Interviewer: This site mixes exposed strand backbone, several acidic side chains, an arginine and a little hydrophobic surface. How does a nanobody compete with water for something so polar? The target is a cadherin domain-containing protein from unclassified Caudoviricetes.

Target sequence: MSRLQTRPKIGLKFNLSKLGTKAVYSGAIIALSNSSVAESALVGATIGSLSVYGGRGTYVFTISEDLDDKFVISGSSLNLENTVDFETKTSHSVTIRASNGVDHFVERNFVIAVTDVVE

Starting nanobody: QVQLVESGGGVVQPGRSLRLSCAASGFTISNRNMGWYRQAPGKQRELVASIYSGDGETNYADSVKGRFTISRDNSKNTMYLQMNSLKPEDTAVYYCAKIVSYKTGRASYWGQGTQVTVSS

Backbone model:
Amino acid sequence: MSRLQTRPKIGLKFNLSKLGTKAVYSGAIIALSNSSVAESALVGATIGSLSVYGGRGTYVFTISEDLDDKFVISGSSLNLENTVDFETKTSHSVTIRASNGVDHFVERNFVIAVTDVVE
Amino acid sequence: QVQLVESGGGVVQPGRSLRLSCAASGFTISNRNMGWYRQAPGKQRELVASIYSGDGETNYADSVKGRFTISRDNSKNTMYLQMNSLKPEDTAVYYCAKIVSYKTGRASYWGQGTQVTVSS
């Protein structure tokens, strides 16, 4: 969407065209080994491992969208950057980009569920 | 405590160079998408350079491409902006921040900013 500006931020604009020039390899799928995180998890906790099925070569993972600012990637690991709270929000979306650095990338959105921890 | 501190701003003549620094504490910059933003008087803050966490791919606004270079020194947890061939239109407060969304332009962990003034 070239019209993703749903409301002004503190004067920030960015040209989205920087994301769209590599070919999409339609046979490749990003997988995440676990898509849930306990509300008791500490910052730095590993949520799951990222991989690409049906791809070509070695992929580098980055986050392209994390509106709630909850996640960070370390190598092929999706980790918690900020604490989560089941009573505040029960899930968070994150869009992962995997690029082979040469001729294509794929993206996939994941919904990371927050699990309620009863003491 | 998370903190970003910009430095290196100043008053320079057109055609000169400046190097901005962004020292980070409380988090590691090497595995976050980081950016330099600027805000001129009466204008919205704009992203001028970014560096991806993974492969370190850099991107630049068209207005600075070829003149500005973003880099980082992971051992010092510090990001830099080398600004060459400065023009009066580069006059702005420059901020570093962690990029949250490339689609919307949202960022977090804003620094206090450093003033760059280019005038003859």
């Amino acid at each position: 969407m070239s019209r993703l500006q749903t409301r002004p931020k503190i004067g920030l604009k960015f040209n989205l065209s920087k994301l769209g020039t590599k070919a999409v390899y339609s046979g490749a799928i990003i997988a995440l080994s676990n898509s849930s995180v306990a509300e008791s998890a500490l910052v730095g906790a590993t949520i799951g491992s990222l991989s690409v099925y049906g791809g070509r070569g070695t992929y580098v993972f980055t986050i392209s969208e994390d509106l709630d600012d909850k996640f960070v990637i370390s190598g092929s690991s999706l980790n918690l950057e900020n604490t989560v709270d089941f009573e505040t929000k029960t899930s968070h979306s994150v869009t992962i980009r995997a690029s082979n650095g040469v001729d294509h990338f794929v993206e996939r959105n994941f919904v990371i569920a927050v699990t309620d921890v009863v003491e | 405590q998370v903190q970003l501190v910009e430095s290196g701003g100043g008053v320079v003549q057109p055609g000169r160079s400046l190097r901005l620094s962004c020292a980070a504490s409380g988090f590691t910059i090497s595995n976050r998408n980081m950016g330099w933003y600027r805000q001129a008087p009466g204008k919205q803050r704009e992203l001028v350079a970014s560096i991806y966490s993974g492969d370190g791919e850099t991107n630049y606004a068209d207005s600075v491409k070829g003149r500005f270079t973003i880099s980082r020194d992971n051992s010092k947890n510090t990001m830099y902006l080398q600004m060459n061939s400065l023009k009066p239109e580069d006059t702005a407060v420059y901020y570093c921040a962690k990029i949250v969304s490339y689609k919307t332009g949202r960022a977090s962990y804003w620094g206090q900013g450093t003033q760059v003034t280019v005038s003859s």

Designer: Polar groups that lose water generally need new partners. All structures and binding effects here are computed predictions, not measurements. Numbering runs sequentially along each chain, without an antibody scheme, and each variant is built on and compared with the best design so far.

Interviewer: What does Y52->R/T104->V do? In CDR2, Y52 rests against target T62, while T104 in CDR3 grazes target L67.

Designer: The pair is predicted to be beneficial and is carried forward. The pose shifts: R52 lies against target R97 despite their like charges, V104 has no lasting contact, and binder R106 meets target L67. This variant cannot separate the edits' contributions.

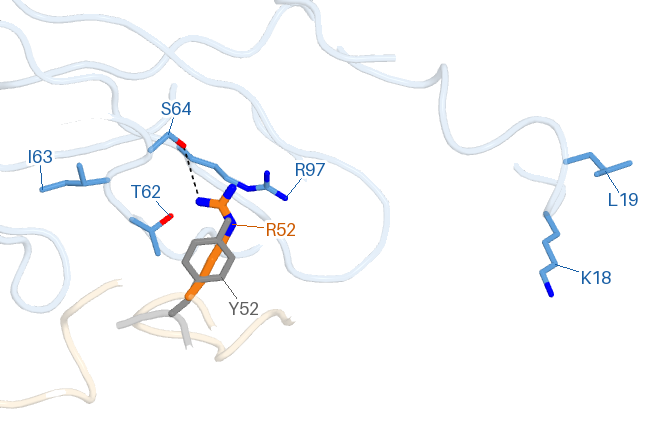
Y52->R near target T62, I63, S64 and R97, with the old side chain gray, the new one orange and target residues blue. Each close-up shows one of several predicted models, with close polar atoms joined by dashes; the discussion ignores those that don't recur across predictions.

Interviewer: And K98->R? This CDR3 lysine forms salt bridges with target D69 and E81.

Designer: That is predicted to be deleterious, so K98 stays. Arginine bridges only to D69, and binder R32 leaves target V72. Charge alone seems insufficient; lysine may fit better between the acids.

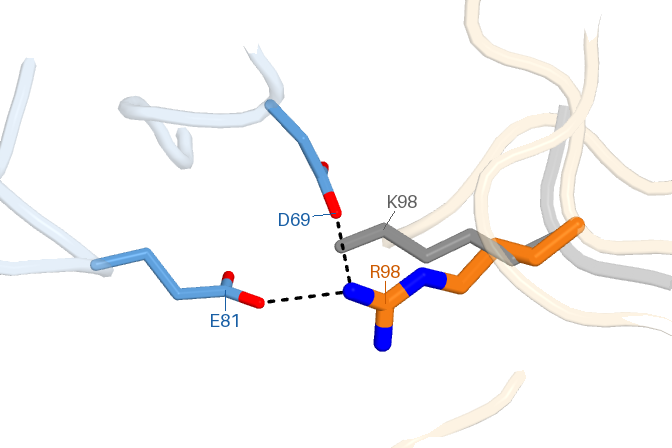
K98->R with target D69 and E81.

Interviewer: What about S53->G, where serine only brushes target T62?

Designer: It is predicted to be helpful, and it is kept. Glycine also just brushes T62, but binder N31 gains a hydrogen bond to the backbone of target I73. Glycine's flexibility may let the neighboring loops settle differently.

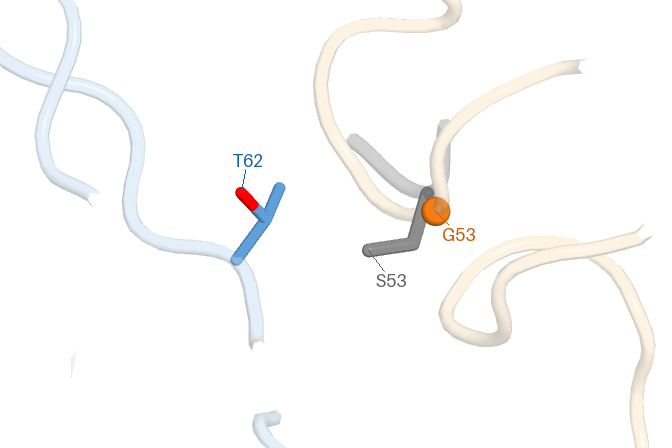
S53->G beside target T62.

Interviewer: How does R52->H/S108->G fare? R52 now lies against target T62 and R97, and S108 hydrogen-bonds to target D69.

Designer: It is predicted to be strongly harmful and is dropped. In a shifted pose, H52 keeps those neighbors and hydrogen-bonds to R97, while G108 lets go of D69. Losing the serine hydroxyl may matter, but either edit could be responsible.

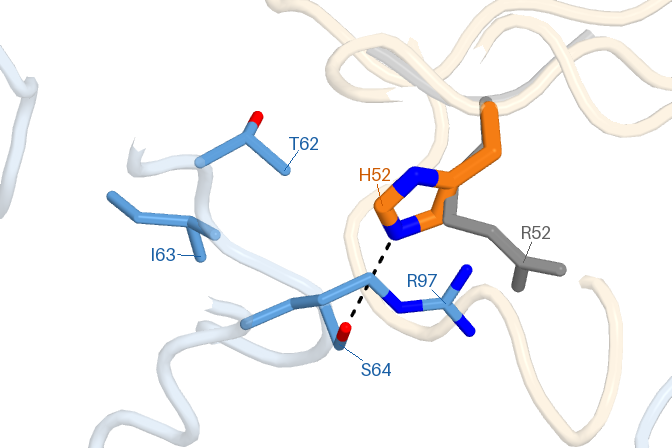
R52->H near target T62, S64 and R97, with the old binder laid onto the new pose.

Interviewer: In CDR1, N31 bonds to the backbone of target I73. What happens with N31->S?

Designer: The edit is predicted to be strongly deleterious, so N31 remains. S31 instead pairs backbone to backbone with target I63. Binder R32 leaves target V72, and binder E57 loses its salt bridge to target R97. Serine may be too short to preserve the original arrangement.

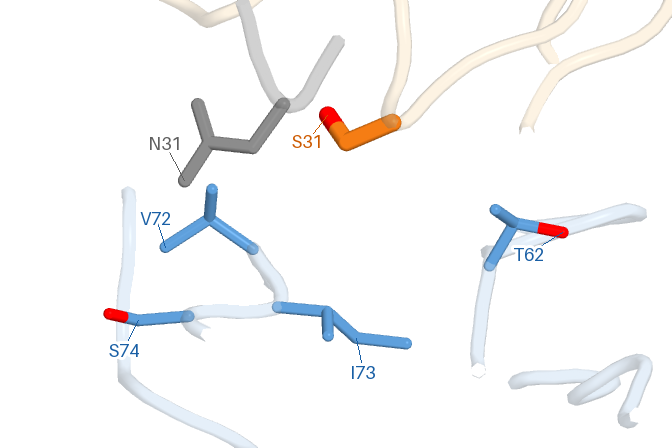
N31->S with target T62, V72, I73 and S74.

Interviewer: And Y102->L in CDR3? The tyrosine makes only glancing contact with target S64.

Designer: This is predicted to be strongly beneficial and joins the best design so far. L102 forms a backbone-to-backbone hydrogen bond with S64. Binder R52 gains hydrogen bonds to target T62 and S64, and binder D55 bridges to target R97. The smaller side chain probably lets the loop approach the strand.

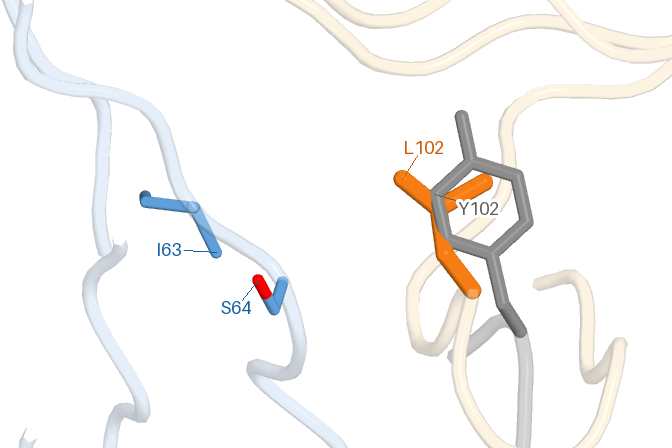
Y102->L beside target I63 and S64.

Interviewer: R32 leans on target V72 and forms a salt bridge with target E81. What does R32->G do?

Designer: It is predicted to be harmful, and R32 is retained. Glycine makes no stable contact. Binder N31 takes up V72 but loses its bond to target I73, and binder S108 releases target D69. Arginine plausibly supplies both a nonpolar stem and a complementary charge.

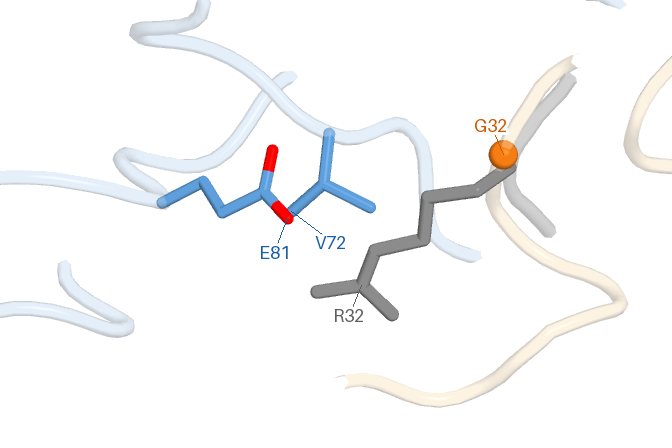
R32->G with target V72 and E81.

Interviewer: What about K98->Y/V104->Y? K98 pairs with target D69 and E81, while V104 skims target E65.

Designer: Together they are predicted to be very harmful, and neither is kept. Y98 hydrogen-bonds to D69 without the salt bridges, Y104 still only skims E65, and binder S108 loses D69. The missing charge is a likely cause, though it is not isolated.

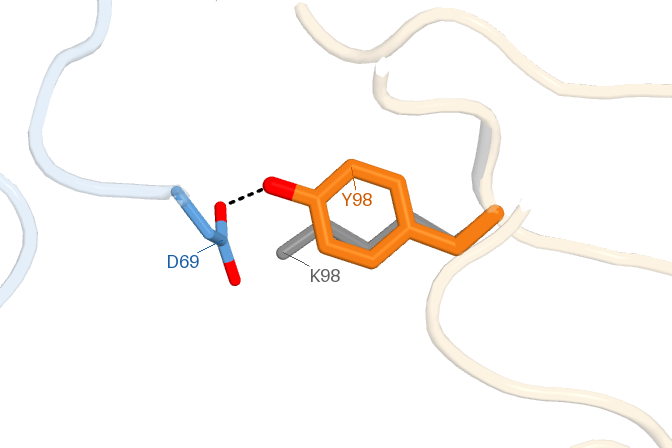
K98->Y near target D69, with the old binder laid onto the new pose.

Interviewer: N33 hydrogen-bonds to the backbone of target I63. How does N33->V compare?

Designer: Valine is predicted to be strongly deleterious and is set aside. It scarcely reaches I63, and the bonds from binder R52 to target T62 and binder L102 to target S64 disappear. Its side chain cannot hydrogen-bond, which probably loosens the hold along this strand.

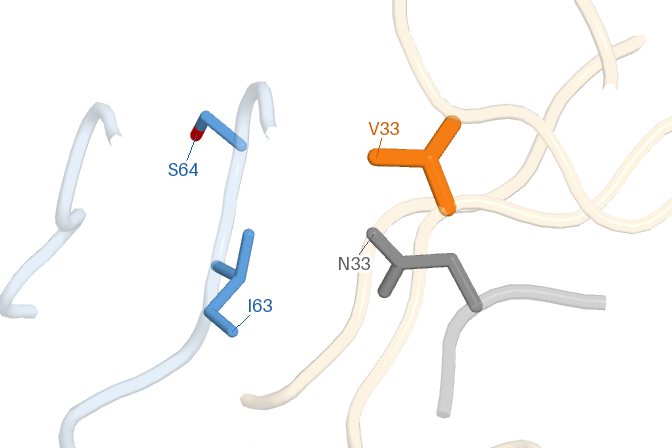
N33->V beside target I63 and S64.

Interviewer: And G54->P/K98->G? G54 lightly touches target T62, and K98 bridges target D69 and E81.

Designer: The combination is predicted to be highly deleterious and is discarded. Proline settles against T62, but G98 has no persistent contact, and binder D55 loses target R97. Removing the charge or stiffening CDR2 could each contribute.

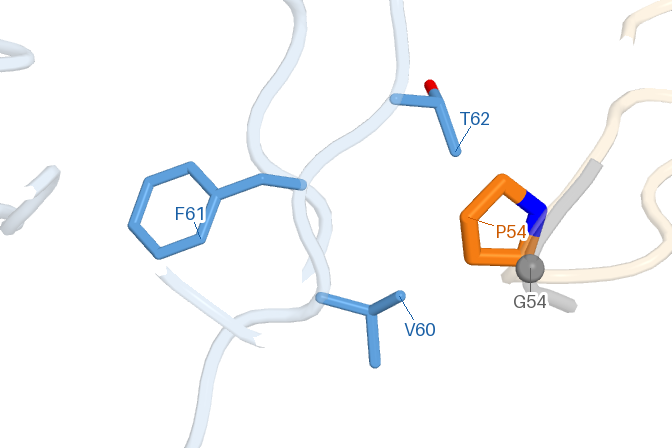
G54->P with target V60, F61 and T62.

Interviewer: L102 pairs its backbone with that of target S64. What does L102->I change?

Designer: The swap is predicted to be harmful, so leucine stays. The backbone bond survives, but binder D55 loses target R97 and binder K103 leaves target E65. Branching nearer the backbone may alter the loop's fit.

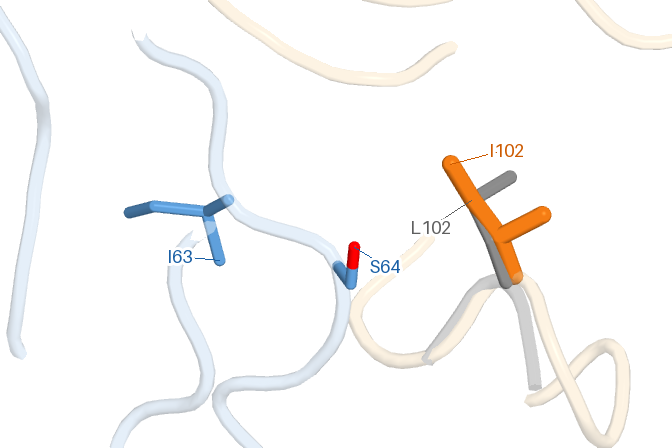
L102->I beside target I63 and S64.

Interviewer: What about R52->Y, restoring the starting residue? R52 hydrogen-bonds to target T62 and S64 and lies against target R97.

Designer: The reversal is predicted to be strongly harmful and is not adopted. Tyrosine still contacts R97 but lacks those hydrogen bonds, and binder L102 loses its bond to S64. Arginine's long reach and hydrogen-bond donors seem to outweigh the nearby like charge.

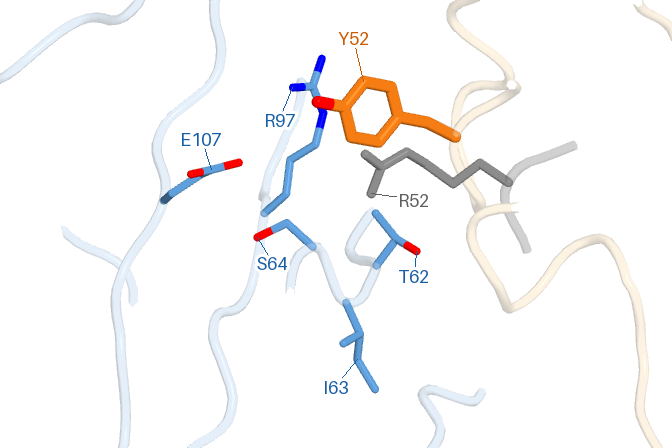
R52->Y among target T62, S64, R97 and E107.

Interviewer: And R52->T, starting from those same contacts with target T62, S64 and R97?

Designer: Threonine is also predicted to be very harmful, so R52 remains. T52 has no steady partner, and binder N31, D55 and K103 lose contacts too. Although polar, it is probably too short.

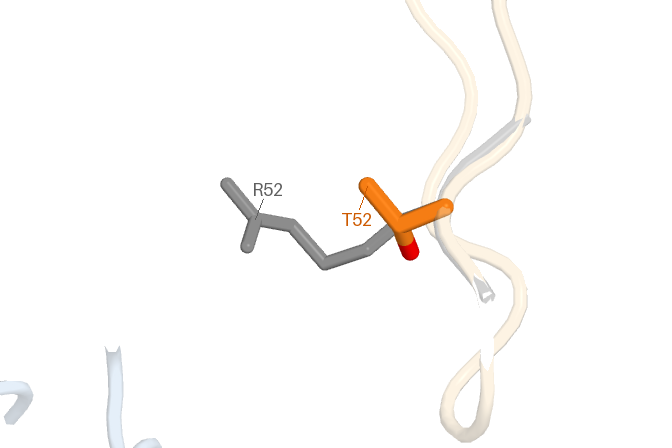
R52->T, with the old binder laid onto the new pose and no target residue near enough to draw.

Interviewer: How does L102->W fare, given leucine's backbone bond with target S64?

Designer: It is predicted to be deleterious and is left out. Tryptophan keeps the bond and presses against S64, but binder R52 loses its hydrogen bonds and binder E57 its bridge to target R97. The bulky ring may gain local contact at CDR2's expense.

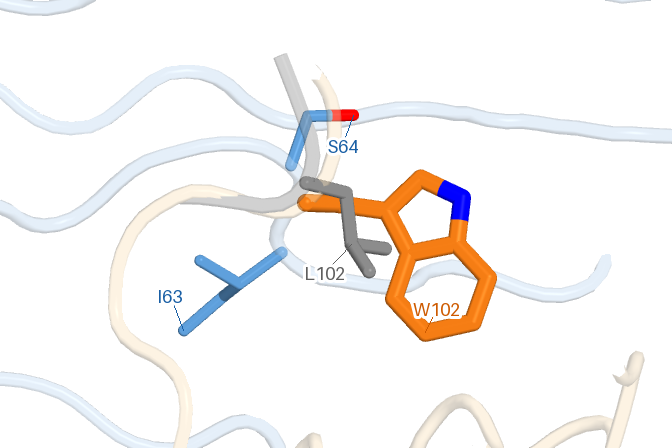
L102->W beside target I63 and S64.

Interviewer: What about R52->T/V100->F? R52 engages target T62, S64 and R97. V100 pairs backbones with target D66 and nestles against target L67 and D69.

Designer: This variant is predicted to be strongly deleterious and is dropped. The pose moves, T52 is disengaged, and F100 keeps D66 and D69 but loses L67. Since R52->T alone carries a large predicted penalty, phenylalanine's own effect is unclear.

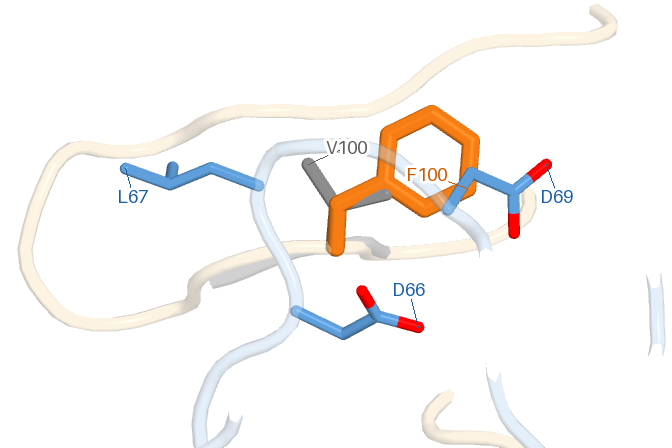
V100->F near target D66, L67 and D69, with the old binder laid onto the new pose.

Interviewer: E57 forms a salt bridge with target R97. What follows from E57->R?

Designer: The edit is predicted to be highly harmful, so E57 stays. R57 puts positive charge near R97, and binder R52 loses its bonds to target T62 and S64. Repulsion is the likely reason, and the acid may also help R52 sit beside another arginine.

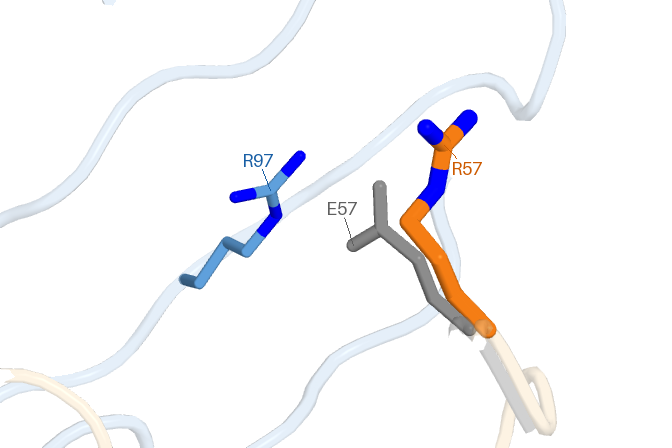
E57->R with target R97.

Interviewer: And N33->L, at the asparagine that bonds to the backbone of target I63?

Designer: Leucine is predicted to be strongly harmful and is not kept. It only grazes target I63 and S64, and binder R52 and L102 lose the same bonds as with valine. Both hydrophobic replacements suggest that the amide's hydrogen bond matters.

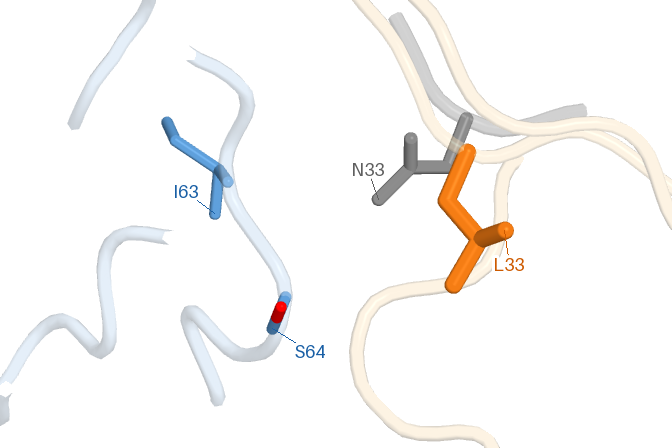
N33->L beside target I63 and S64.

Interviewer: What does R32->H/R52->S do? R32 contacts target V72 and E81, and R52 contacts target T62, S64 and R97.

Designer: The pair is predicted to be highly deleterious, so both arginines stay. H32 keeps its neighbors, with a hydrogen bond to E81 replacing the salt bridge, while S52 makes no lasting contact. Serine may fall short as threonine does, but the edits' effects are not separated.

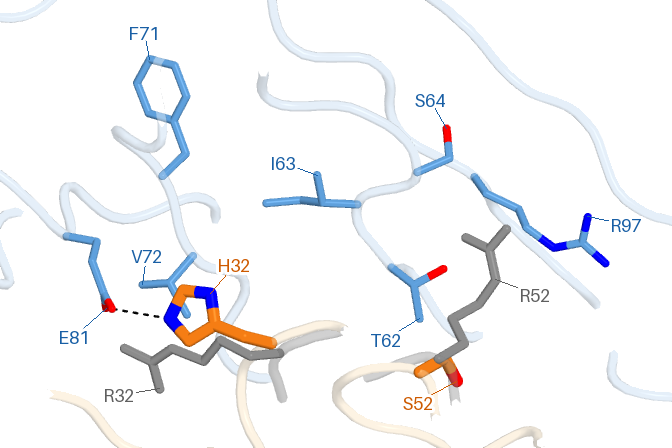
R32->H/R52->S with target T62, S64, V72, E81 and R97.

Interviewer: And R52->F/G53->S? R52 has those same partners, and G53 brushes target T62.

Designer: These edits are predicted to be very harmful together, and neither is retained. The pose shifts, F52 contacts only target R97, and S53 still just brushes T62. Phenylalanine cannot supply arginine's hydrogen bonds, and serine undoes an earlier predicted gain, so both may contribute.

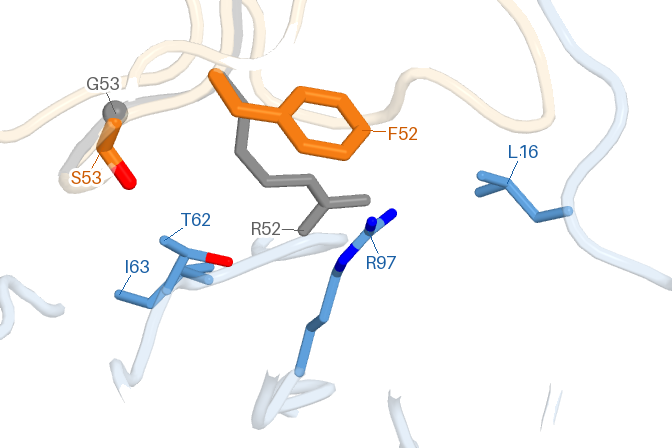
R52->F/G53->S near target T62, I63 and R97, with the old binder laid onto the new pose.

Interviewer: Which design is best overall?

Designer: The one carrying Y52->R/S53->G/Y102->L/T104->V. Together these edits are predicted to be strongly beneficial relative to the start, and the interface is modelled with confidence.

Its sequence: QVQLVESGGGVVQPGRSLRLSCAASGFTISNRNMGWYRQAPGKQRELVASIRGGDGETNYADSVKGRFTISRDNSKNTMYLQMNSLKPEDTAVYYCAKIVSLKVGRASYWGQGTQVTVSS

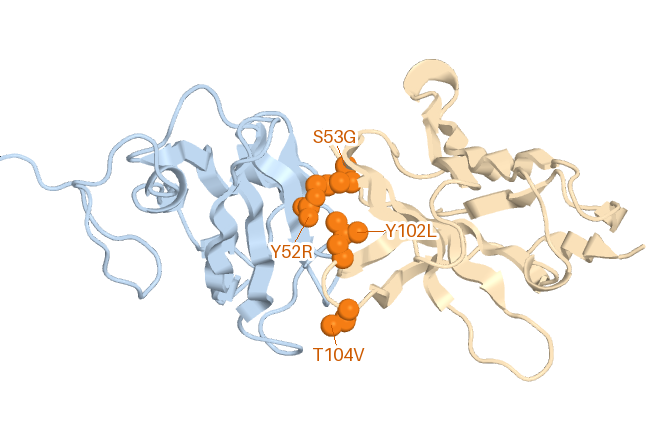
The whole final complex, with the target pale blue, the binder pale orange and side chains that differ from the start as orange spheres.

Interviewer: What does this target want from a binder?

Designer: The predictions favor hydrogen bonds to its exposed backbone: binder N31 to target I73, N33 to I63, and the backbones of binder V100 and L102 to target D66 and S64. Leucine suits binder position 102 better than tyrosine, isoleucine or tryptophan, and glycine is preferred to serine at 53, probably through loop fit.

They also favor well-placed charges. Binder K98 bridges target D69 and E81, while binder R32 covers target V72 and pairs with E81. Binder R52 reaches target T62 and S64, with the binder acids D55 and E57 engaging target R97. The hydroxyls of binder S101 and S108 can serve target E65 and D69, though neither is varied alone.

The predictions argue against hydrophobic residues at binder position 33, shortening 31 to serine, stripping the side chain from 32, short or aromatic residues at 52, and positive charge at 57. Even lysine to arginine at 98 is disfavored, suggesting that this site needs the geometry to match as well as the charge.